Editing a nanobody against an archaeal tyrosine-tRNA ligase

A glutamate stands on one helix of this archaeal tyrosine-tRNA ligase, a negative charge beside a patch of isoleucine and tyrosine side chains. That helix and the nearby loops formed the site for a nanobody binder. Every structure and every effect on binding described here was computed, not measured.

The target sequence: MDVKVSSKMSKSKPHTSIFIHDDEHVIREKMRRAWCPESIDGNPVLEIARYIIFHEFKEFIVDRPAKYGGSITFASYKELEEAYASKRLHALDLKNAVALYLNKIVEPVREYFKNRKEIMEVLAKQQ

The starting nanobody: DVQLQASGGGSVQAGGSLRLSCVASQNISSIPNLGWYRQVPGSQRERVALIIRTIAIYAGSVEGRFTISRDNAKNSIYLQMNNLKPEDSAVYYCRAFSDDDYWGQGTQVTVSS

The predicted pose of the binder on its target:
């Protein structure tokens, strides 16, 4: 049914499935390739912030070099949405910040299981 | 209203595979965000795998072992679970969401060592 969808969507509204399940640099690379239009309508990167990031964090901080305006702190999704719609926040800066916060969510779980695996290996050797 | 029916859980030995299914009572092709969550008794429900429009997001703990997908023609959401570990034992819940938020009833997955 949707074989042509990806080719048409890649020109105007690409439908790209990106799996974010690796370390920080892989998450950043996948977010860099993600479709992130200038508009707010149907924007998957903004919806990640809406449904994931602002669920886990009280604030969303977008770091930028001082020459590009410096850091911006958003206390709500609505503030972020308004800033993006008014073009005060570029897509690249949004993508970079979203990638950072996704890594903050997944990294603690990754480290927990890594440490637990090491503990189980030590216990197994003592038996 | 939209009802989600989860199935495909069961008991499996570590290293095994399961495929969870979630069938919607109505057309969900217009609902852009989908998910699978899991909960162990006494813990909060955690994200396992989400599709946010065109982006798939996975918990680090599933380490590329799980794949979320959708089939709009069948009004279905899937979670393919490979190389299962005892730590994956939980009740798994599907979700379809945007402004409206729909949850399945859950399906039990039990992985024995």
């Amino acid at each position: 049914m949707d074989v042509k969808v990806s080719s048409k969507m890649s020109k105007s509204k690409p439908h790209t499935s990106i799996f974010i399940h690796d370390d920080e640099h892989v998450i950043r690379e996948k977010m860099r390739r993600a479709w992130c239009p200038e508009s707010i309508d149907g924007n998957p990167v903004l919806e990640i912030a809406r449904y994931i990031i602002f669920h886990e964090f009280k604030e969303f901080i977008v770091d930028r070099p001082a020459k590009y305006g410096g850091s911006i702190t958003f206390a709500s999704y609505k503030e972020l949405e308004e800033a993006y719609a008014s073009k005060r926040l570029h897509a690249l800066d949004l993508k970079n910040a979203v990638a950072l916060y996704l890594n903050k969510i997944v990294e603690p779980v990754r480290e927990y299981f890594k440490n637990r695996k090491e503990i189980m290996e030590v216990l197994a050797k003592q038996q | 209203d939209v009802q989600l029916q989860a199935s495909g859980g069961g008991s499996v030995q570590a290293g095994g595979s399961l495929r969870l299914s979630c069938v919607a009572s109505q057309n969900i092709s217009s609902i852009p965000n989908l998910g699978w969550y899991r909960q162990v008794p006494g813990s909060q429900r955690e994200r396992v795998a989400l599709i946010i429009r065109t982006i798939a997001i996975y918990a680090g703990s599933v380490e590329g072992r799980f794949t979320i997908s959708r089939d709009n023609a069948k009004n279905s959401i899937y979670l393919q679970m490979n190389n299962l570990k005892p730590e994956d034992s939980a009740v798994y819940y599907c979700r379809a969401f945007s402004d409206d938020d729909y949850w399945g009833q859950g399906t039990q997955v039990t992985v024995s060592s």

Numbering runs sequentially along each chain, not by an antibody scheme. In the starting model, the binder's CDR1 and CDR2 loops both reached that glutamate, Glu47, while CDR3 met the target's Arg50 and Tyr51. Each trial made one edit to the best design so far, called the parent sequence.

The first trial changed asparagine 33 to leucine in CDR1. The predicted outcome, compared with the parent sequence, was a large loss. Asn33 had made a hydrogen bond to the target's Glu47, and the variant could not be placed on the target with confidence. Leucine is similar in size but has no side-chain donor, so it probably left the carboxylate short of a partner.

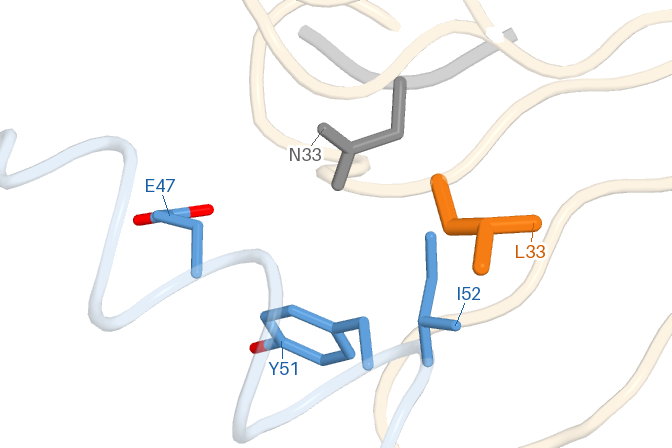
Asparagine 33 to leucine near the target's Glu47, Tyr51 and Ile52, with the old side chain gray, the new one orange and target residues blue. Here and below, any dashes link polar atoms that lie close in one sampled model; the text follows the consensus of the predictions, so the two can differ.

The variant taking isoleucine 55 to leucine, in CDR2, was predicted to bind far less tightly than the parent sequence. Ile55 had nestled against the target's Ala34, Pro44 and Ile48, whereas leucine gave no reliable pose. The two side chains differ in where they branch, suggesting that shape mattered here as well as hydrophobicity.

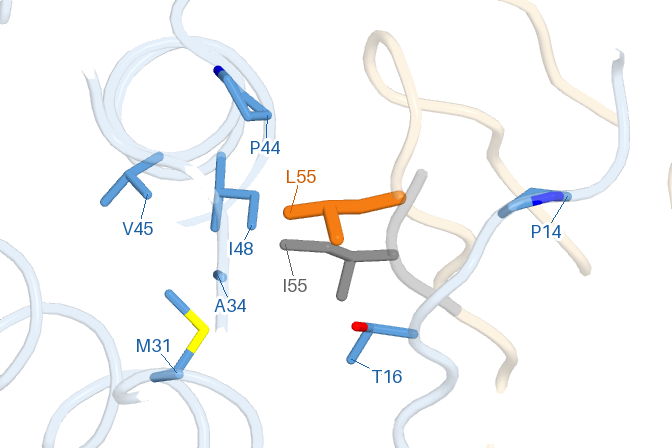
Isoleucine 55 to leucine among the target's Met31, Ala34, Pro44 and Ile48.

Changing arginine 53 to tyrosine in CDR2 gave much worse modelled binding than the parent sequence. Arg53 had lain along the target's Gly42 and Pro44 and formed a salt bridge with Glu47. Tyrosine left the docking uncertain, perhaps because a rigid, neutral ring supplies neither arginine's flexible reach nor its charge.

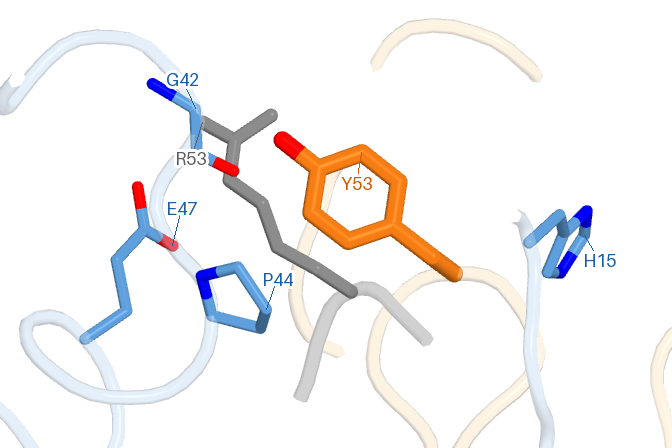
Arginine 53 to tyrosine, laid onto the earlier pose, with the target's Gly42, Pro44 and Glu47.

For arginine 53 to threonine, the computed result against the parent sequence was a heavy loss. No convincing arrangement replaced the old one. Threonine is short and uncharged, and presumably could not take over the pairing with the target's Glu47.

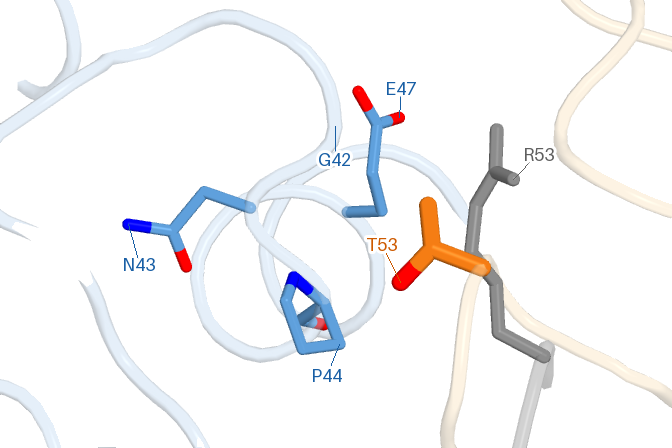
Arginine 53 to threonine beside the target's Gly42, Asn43, Pro44 and Glu47.

With leucine 50 changed to phenylalanine in CDR2, the binder was expected to hold the target far less tightly than the parent sequence. Leu50 had rested on the target's Ile52, and the variant had no trustworthy pose. Both side chains are hydrophobic, so the ring may simply have been too bulky.

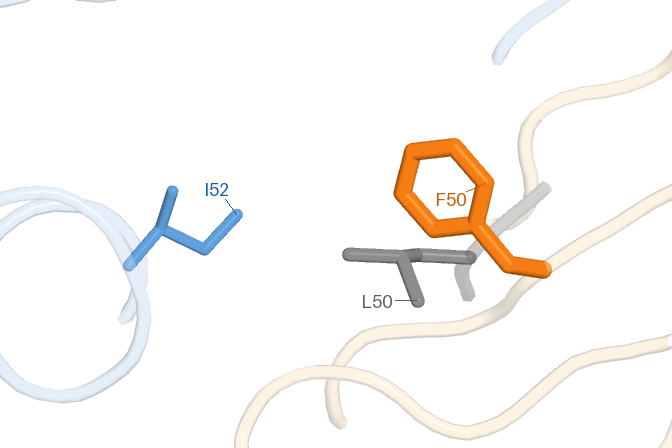
Leucine 50 to phenylalanine opposite the target's Ile52.

Versus the parent sequence, phenylalanine 97 to leucine in CDR3 was predicted to bind much worse. Phe97 had packed against the target's Tyr51, and without it the binder's placement became doubtful. Leucine may have lacked the broad aromatic surface that suits a tyrosine neighbour.

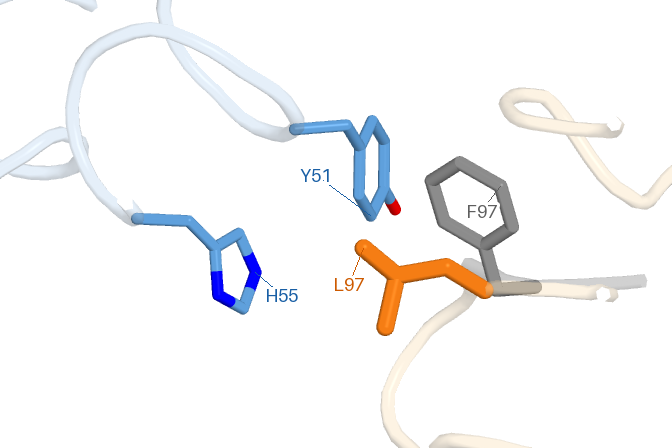
Phenylalanine 97 to leucine with the target's Tyr51 and His55.

The predicted outcome for alanine 56 to glutamate in CDR2 was a wash, and the parent sequence stayed. Ala56 had made backbone-to-backbone hydrogen bonds with the target's Ile18 and Ile20 and leaned on Phe19. Glutamate only grazed Ile18 and Phe19. The contacts did not explain why giving up those bonds cost so little.

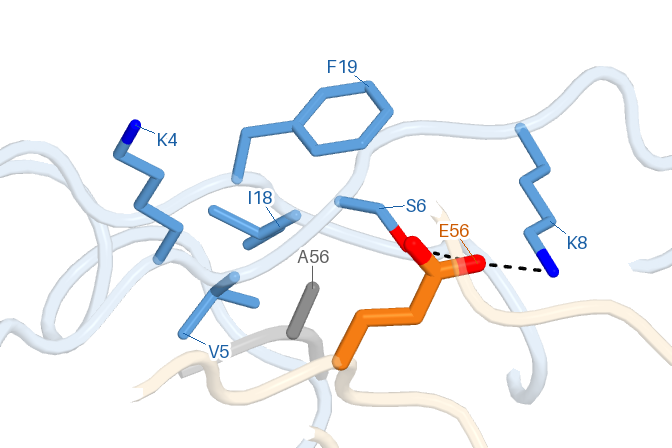
Alanine 56 to glutamate near the target's Lys4, Ser6, Ile18 and Phe19.

The phenylalanine 97 to lysine variant was computed to bind far more weakly than the parent sequence. The ring that had met the target's Tyr51 was gone, and no dependable pose emerged. Lysine can sit against aromatic rings, but this result, together with leucine's, suggested a preference for a ring of the binder's own.

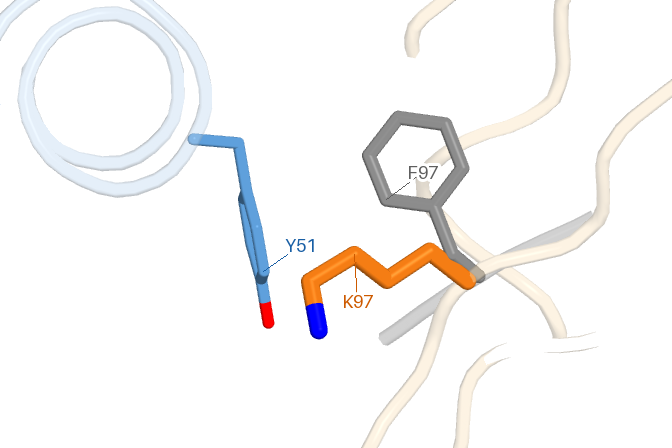
Phenylalanine 97 to lysine, laid onto the earlier pose, beside the target's Tyr51.

Against the parent sequence, proline 32 to arginine in CDR1 made predicted binding much worse. Pro32 had no steady contact with the target, yet the variant could not be docked reliably. Contacts offered no explanation, though proline's rigidity may have helped position the neighbouring Asn33.

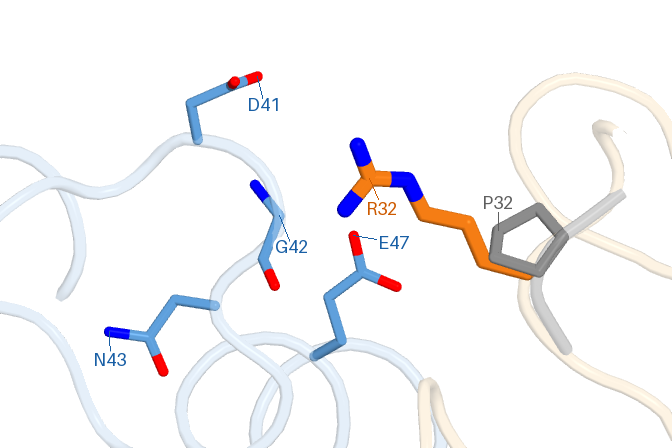
Proline 32 to arginine, laid onto the earlier pose, near the target's Asp41, Asn43 and Glu47.

The modelled outcome for tyrosine 58 to histidine in CDR2 was a large loss relative to the parent sequence. Tyr58 had lain against the target's Phe19 and His21, while histidine left the pose unresolved. Its smaller, more polar ring probably covered that loop less well.

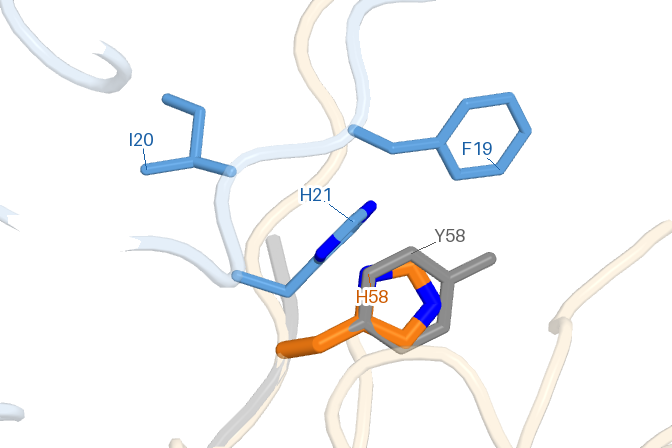
Tyrosine 58 to histidine, laid onto the earlier pose, with the target's Phe19, Ile20 and His21.

Taking isoleucine 55 to valine gave a binder predicted to hold on much less tightly than the parent sequence. Valine keeps isoleucine's branch point and drops one carbon, yet the fit against the target's Ala34, Pro44 and Ile48 gave way to an uncertain placement. Alongside the leucine trial, this implied that both length and branching counted.

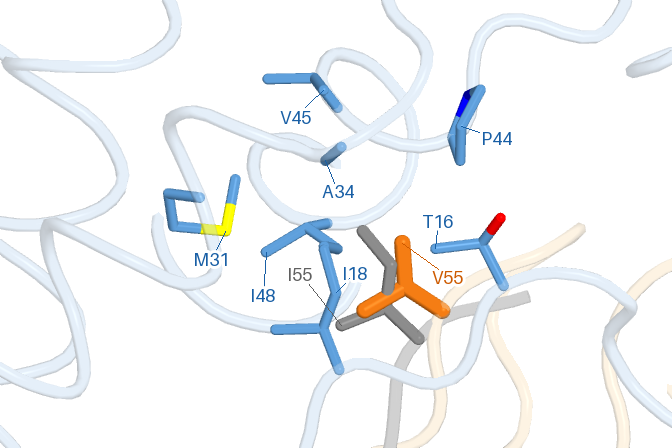
Isoleucine 55 to valine among the target's Ala34, Pro44, Val45 and Ile48.

Versus the parent sequence, alanine 56 to serine was predicted to bind better. The pose shifted, the new hydroxyl hydrogen-bonded to the target's His15, and the backbone paired with Thr16 and Ile18 instead of Ile18 and Ile20. The binder's Thr54 and Tyr58 also gained backbone bonds, to the target's Thr16 and Ile18 respectively. A small polar side chain seemed to let CDR2 line up along this loop in a new register. Ser56 was carried forward into the parent sequence.

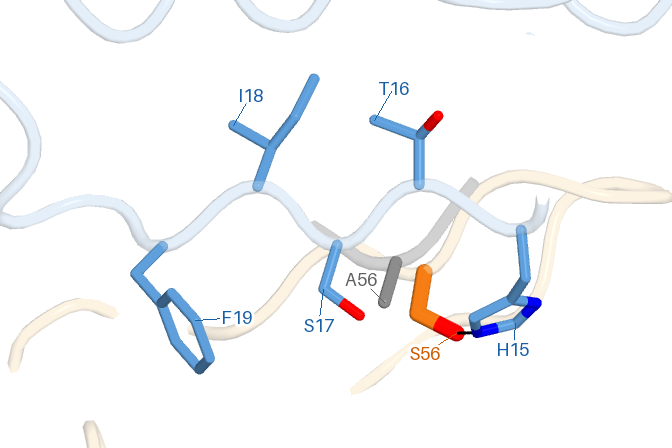
Alanine 56 to serine along the target's His15, Thr16, Ser17, Ile18 and Phe19.

For serine 56 to lysine, the computed outcome against this new parent sequence was a loss. Serine's hydrogen bonds gave way to glancing contact with the target's Ser17, Ile18 and Phe19, and the binder's Thr54 lost its bond to the target's Thr16. The binder's Ile52 gained contact with the target's own Ile52, apparently too little to compensate.

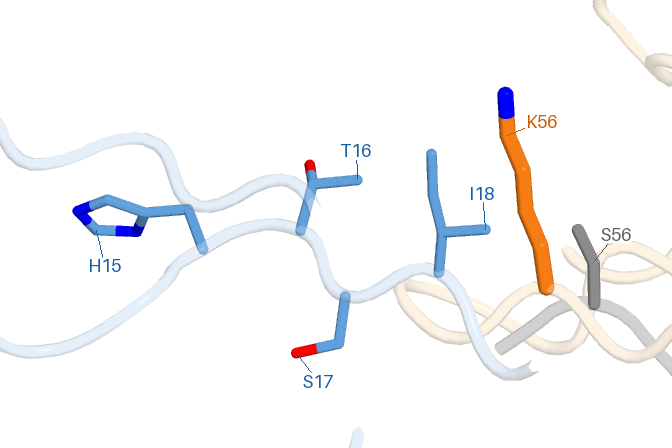
Serine 56 to lysine beside the target's His15, Thr16, Ser17 and Ile18.

The aspartate 99 to tyrosine variant, edited in CDR3, was expected to bind far less tightly than the parent sequence. Asp99 had formed a salt bridge with the target's Arg50, whereas tyrosine merely brushed Tyr51. The binder's Ser56 also lost its bond to the target's His15. Removing the charge pair was the likeliest cause.

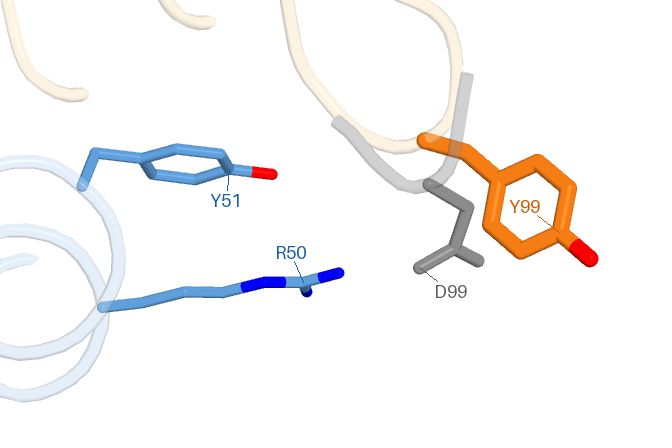
Aspartate 99 to tyrosine with the target's Arg50 and Tyr51.

Compared with the parent sequence, arginine 53 to serine bound worse in the prediction. Serine still touched the target's Pro44 and made a hydrogen bond to the backbone of Gly42, but the salt bridge to Glu47 was gone. Tyrosine, threonine and serine all lack arginine's charge, a plausible shared reason for their losses.

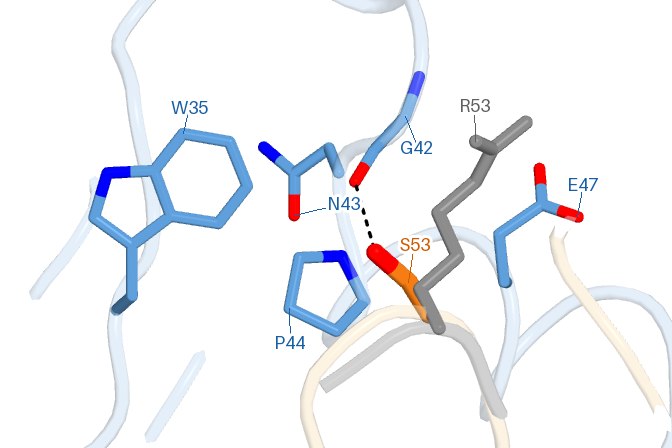
Arginine 53 to serine near the target's Gly42, Pro44 and Glu47.

The predicted result of isoleucine 52 to valine in the binder's CDR2 was about even with the parent sequence, which was retained. Valine sat against the target's Glu47 and Ile48 as isoleucine had, so the extra carbon appeared to add little here.

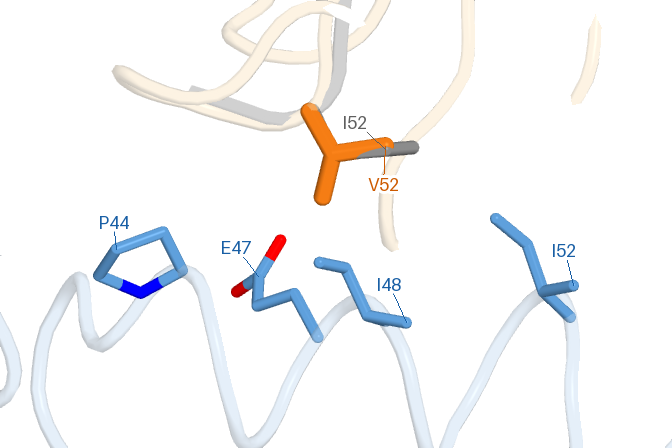
The binder's isoleucine 52 to valine facing the target's Glu47, Ile48 and Ile52.

The serine 56 to tyrosine variant was modelled as binding more tightly than the parent sequence. The pose shifted again, and tyrosine traded serine's hydrogen bonds with the target's His15, Thr16 and Ile18 for faint contact with Ser6 and Thr16. Those contacts did not account for the gain, which may have come from the altered pose. Tyr56 was carried forward.

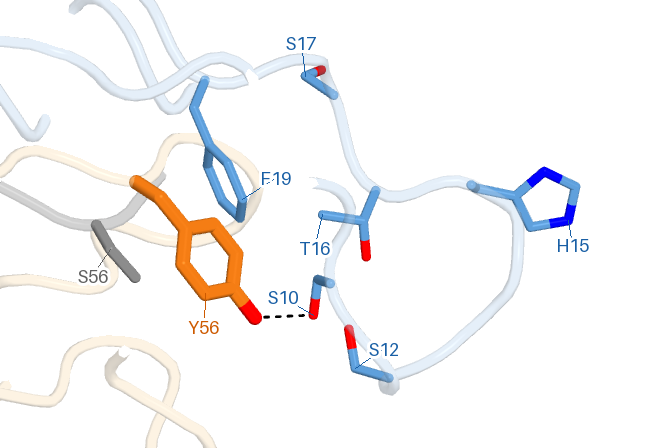
Serine 56 to tyrosine near the target's His15, Thr16, Ser17 and Phe19.

Versus that parent sequence, tyrosine 58 to aspartate was predicted to bind far worse. By now Tyr58 only skimmed the target's Lys4 and Phe19. In a shifted pose, aspartate made a backbone bond with the target's Ile18 and packed against Phe19, and the binder's Glu63 moved away from the like-charged target Asp22. These changes looked helpful and left the loss unexplained, although histidine had also been a poor substitute for this tyrosine.

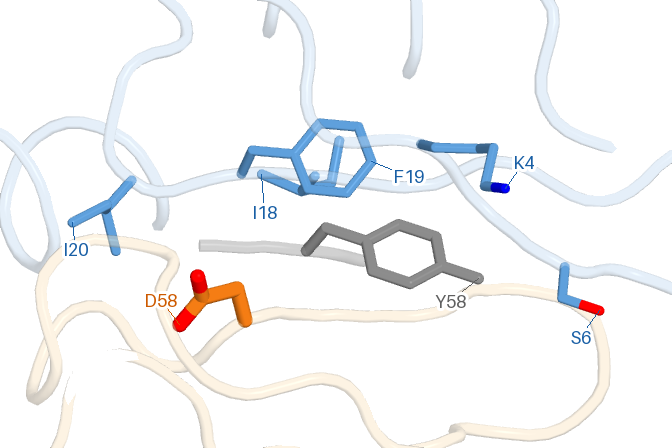
Tyrosine 58 to aspartate with the target's Lys4, Ile18 and Phe19.

The computed outcome for tyrosine 56 to histidine, against the parent sequence, was a loss. Where tyrosine had made only light contact, histidine formed backbone bonds with the target's Thr16 and Ile18 and rested on Ser17. The pose shifted, separating the binder's Glu63 from the target's Asp22. Again, the local contacts did not explain the result.

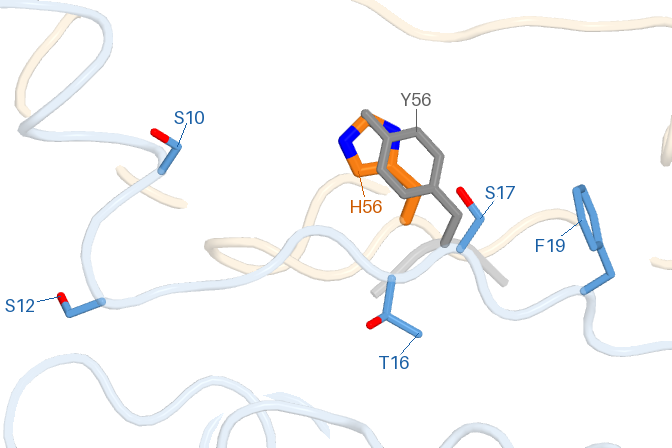
Tyrosine 56 to histidine beside the target's Thr16, Ser17 and Phe19.

The best design overall differed from the start only by alanine 56 to tyrosine, reached by way of serine. It was predicted to bind far better than the starting nanobody, with moderate confidence in the modelled interface.

Its sequence: DVQLQASGGGSVQAGGSLRLSCVASQNISSIPNLGWYRQVPGSQRERVALIIRTIYIYAGSVEGRFTISRDNAKNSIYLQMNNLKPEDSAVYYCRAFSDDDYWGQGTQVTVSS

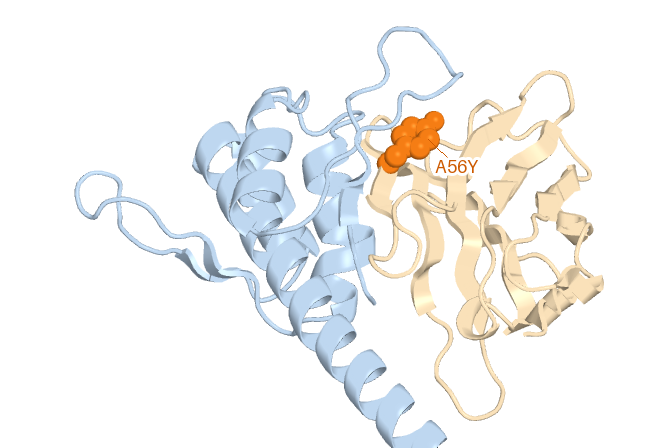
The whole final complex, with the target pale blue, the binder pale orange and the side chain from alanine 56 to tyrosine as orange spheres.

The predictions favored a binder that matched the charges on the target's helical face: a hydrogen-bond donor at Asn33 and a positive charge at Arg53 for the target's Glu47, and a negative charge at Asp99 for its Arg50. The binder's framework Arg47 also paired with the target's Glu56, though it was never edited. Around these, the models preferred closely fitted hydrophobic side chains, with Leu50 on the target's Ile52, Ile55 on its Pro44 and Ile48, and aromatic Phe97 on its Tyr51.

The same predictions argued against removing those polar partners, reshaping those hydrophobic residues, or replacing the binder's Pro32 or Tyr58. Binder position 52 tolerated valine. The room to improve lay at position 56, where tyrosine was favored and serine also helped, and where a side chain was better judged by the whole predicted complex than by its own hydrogen bonds.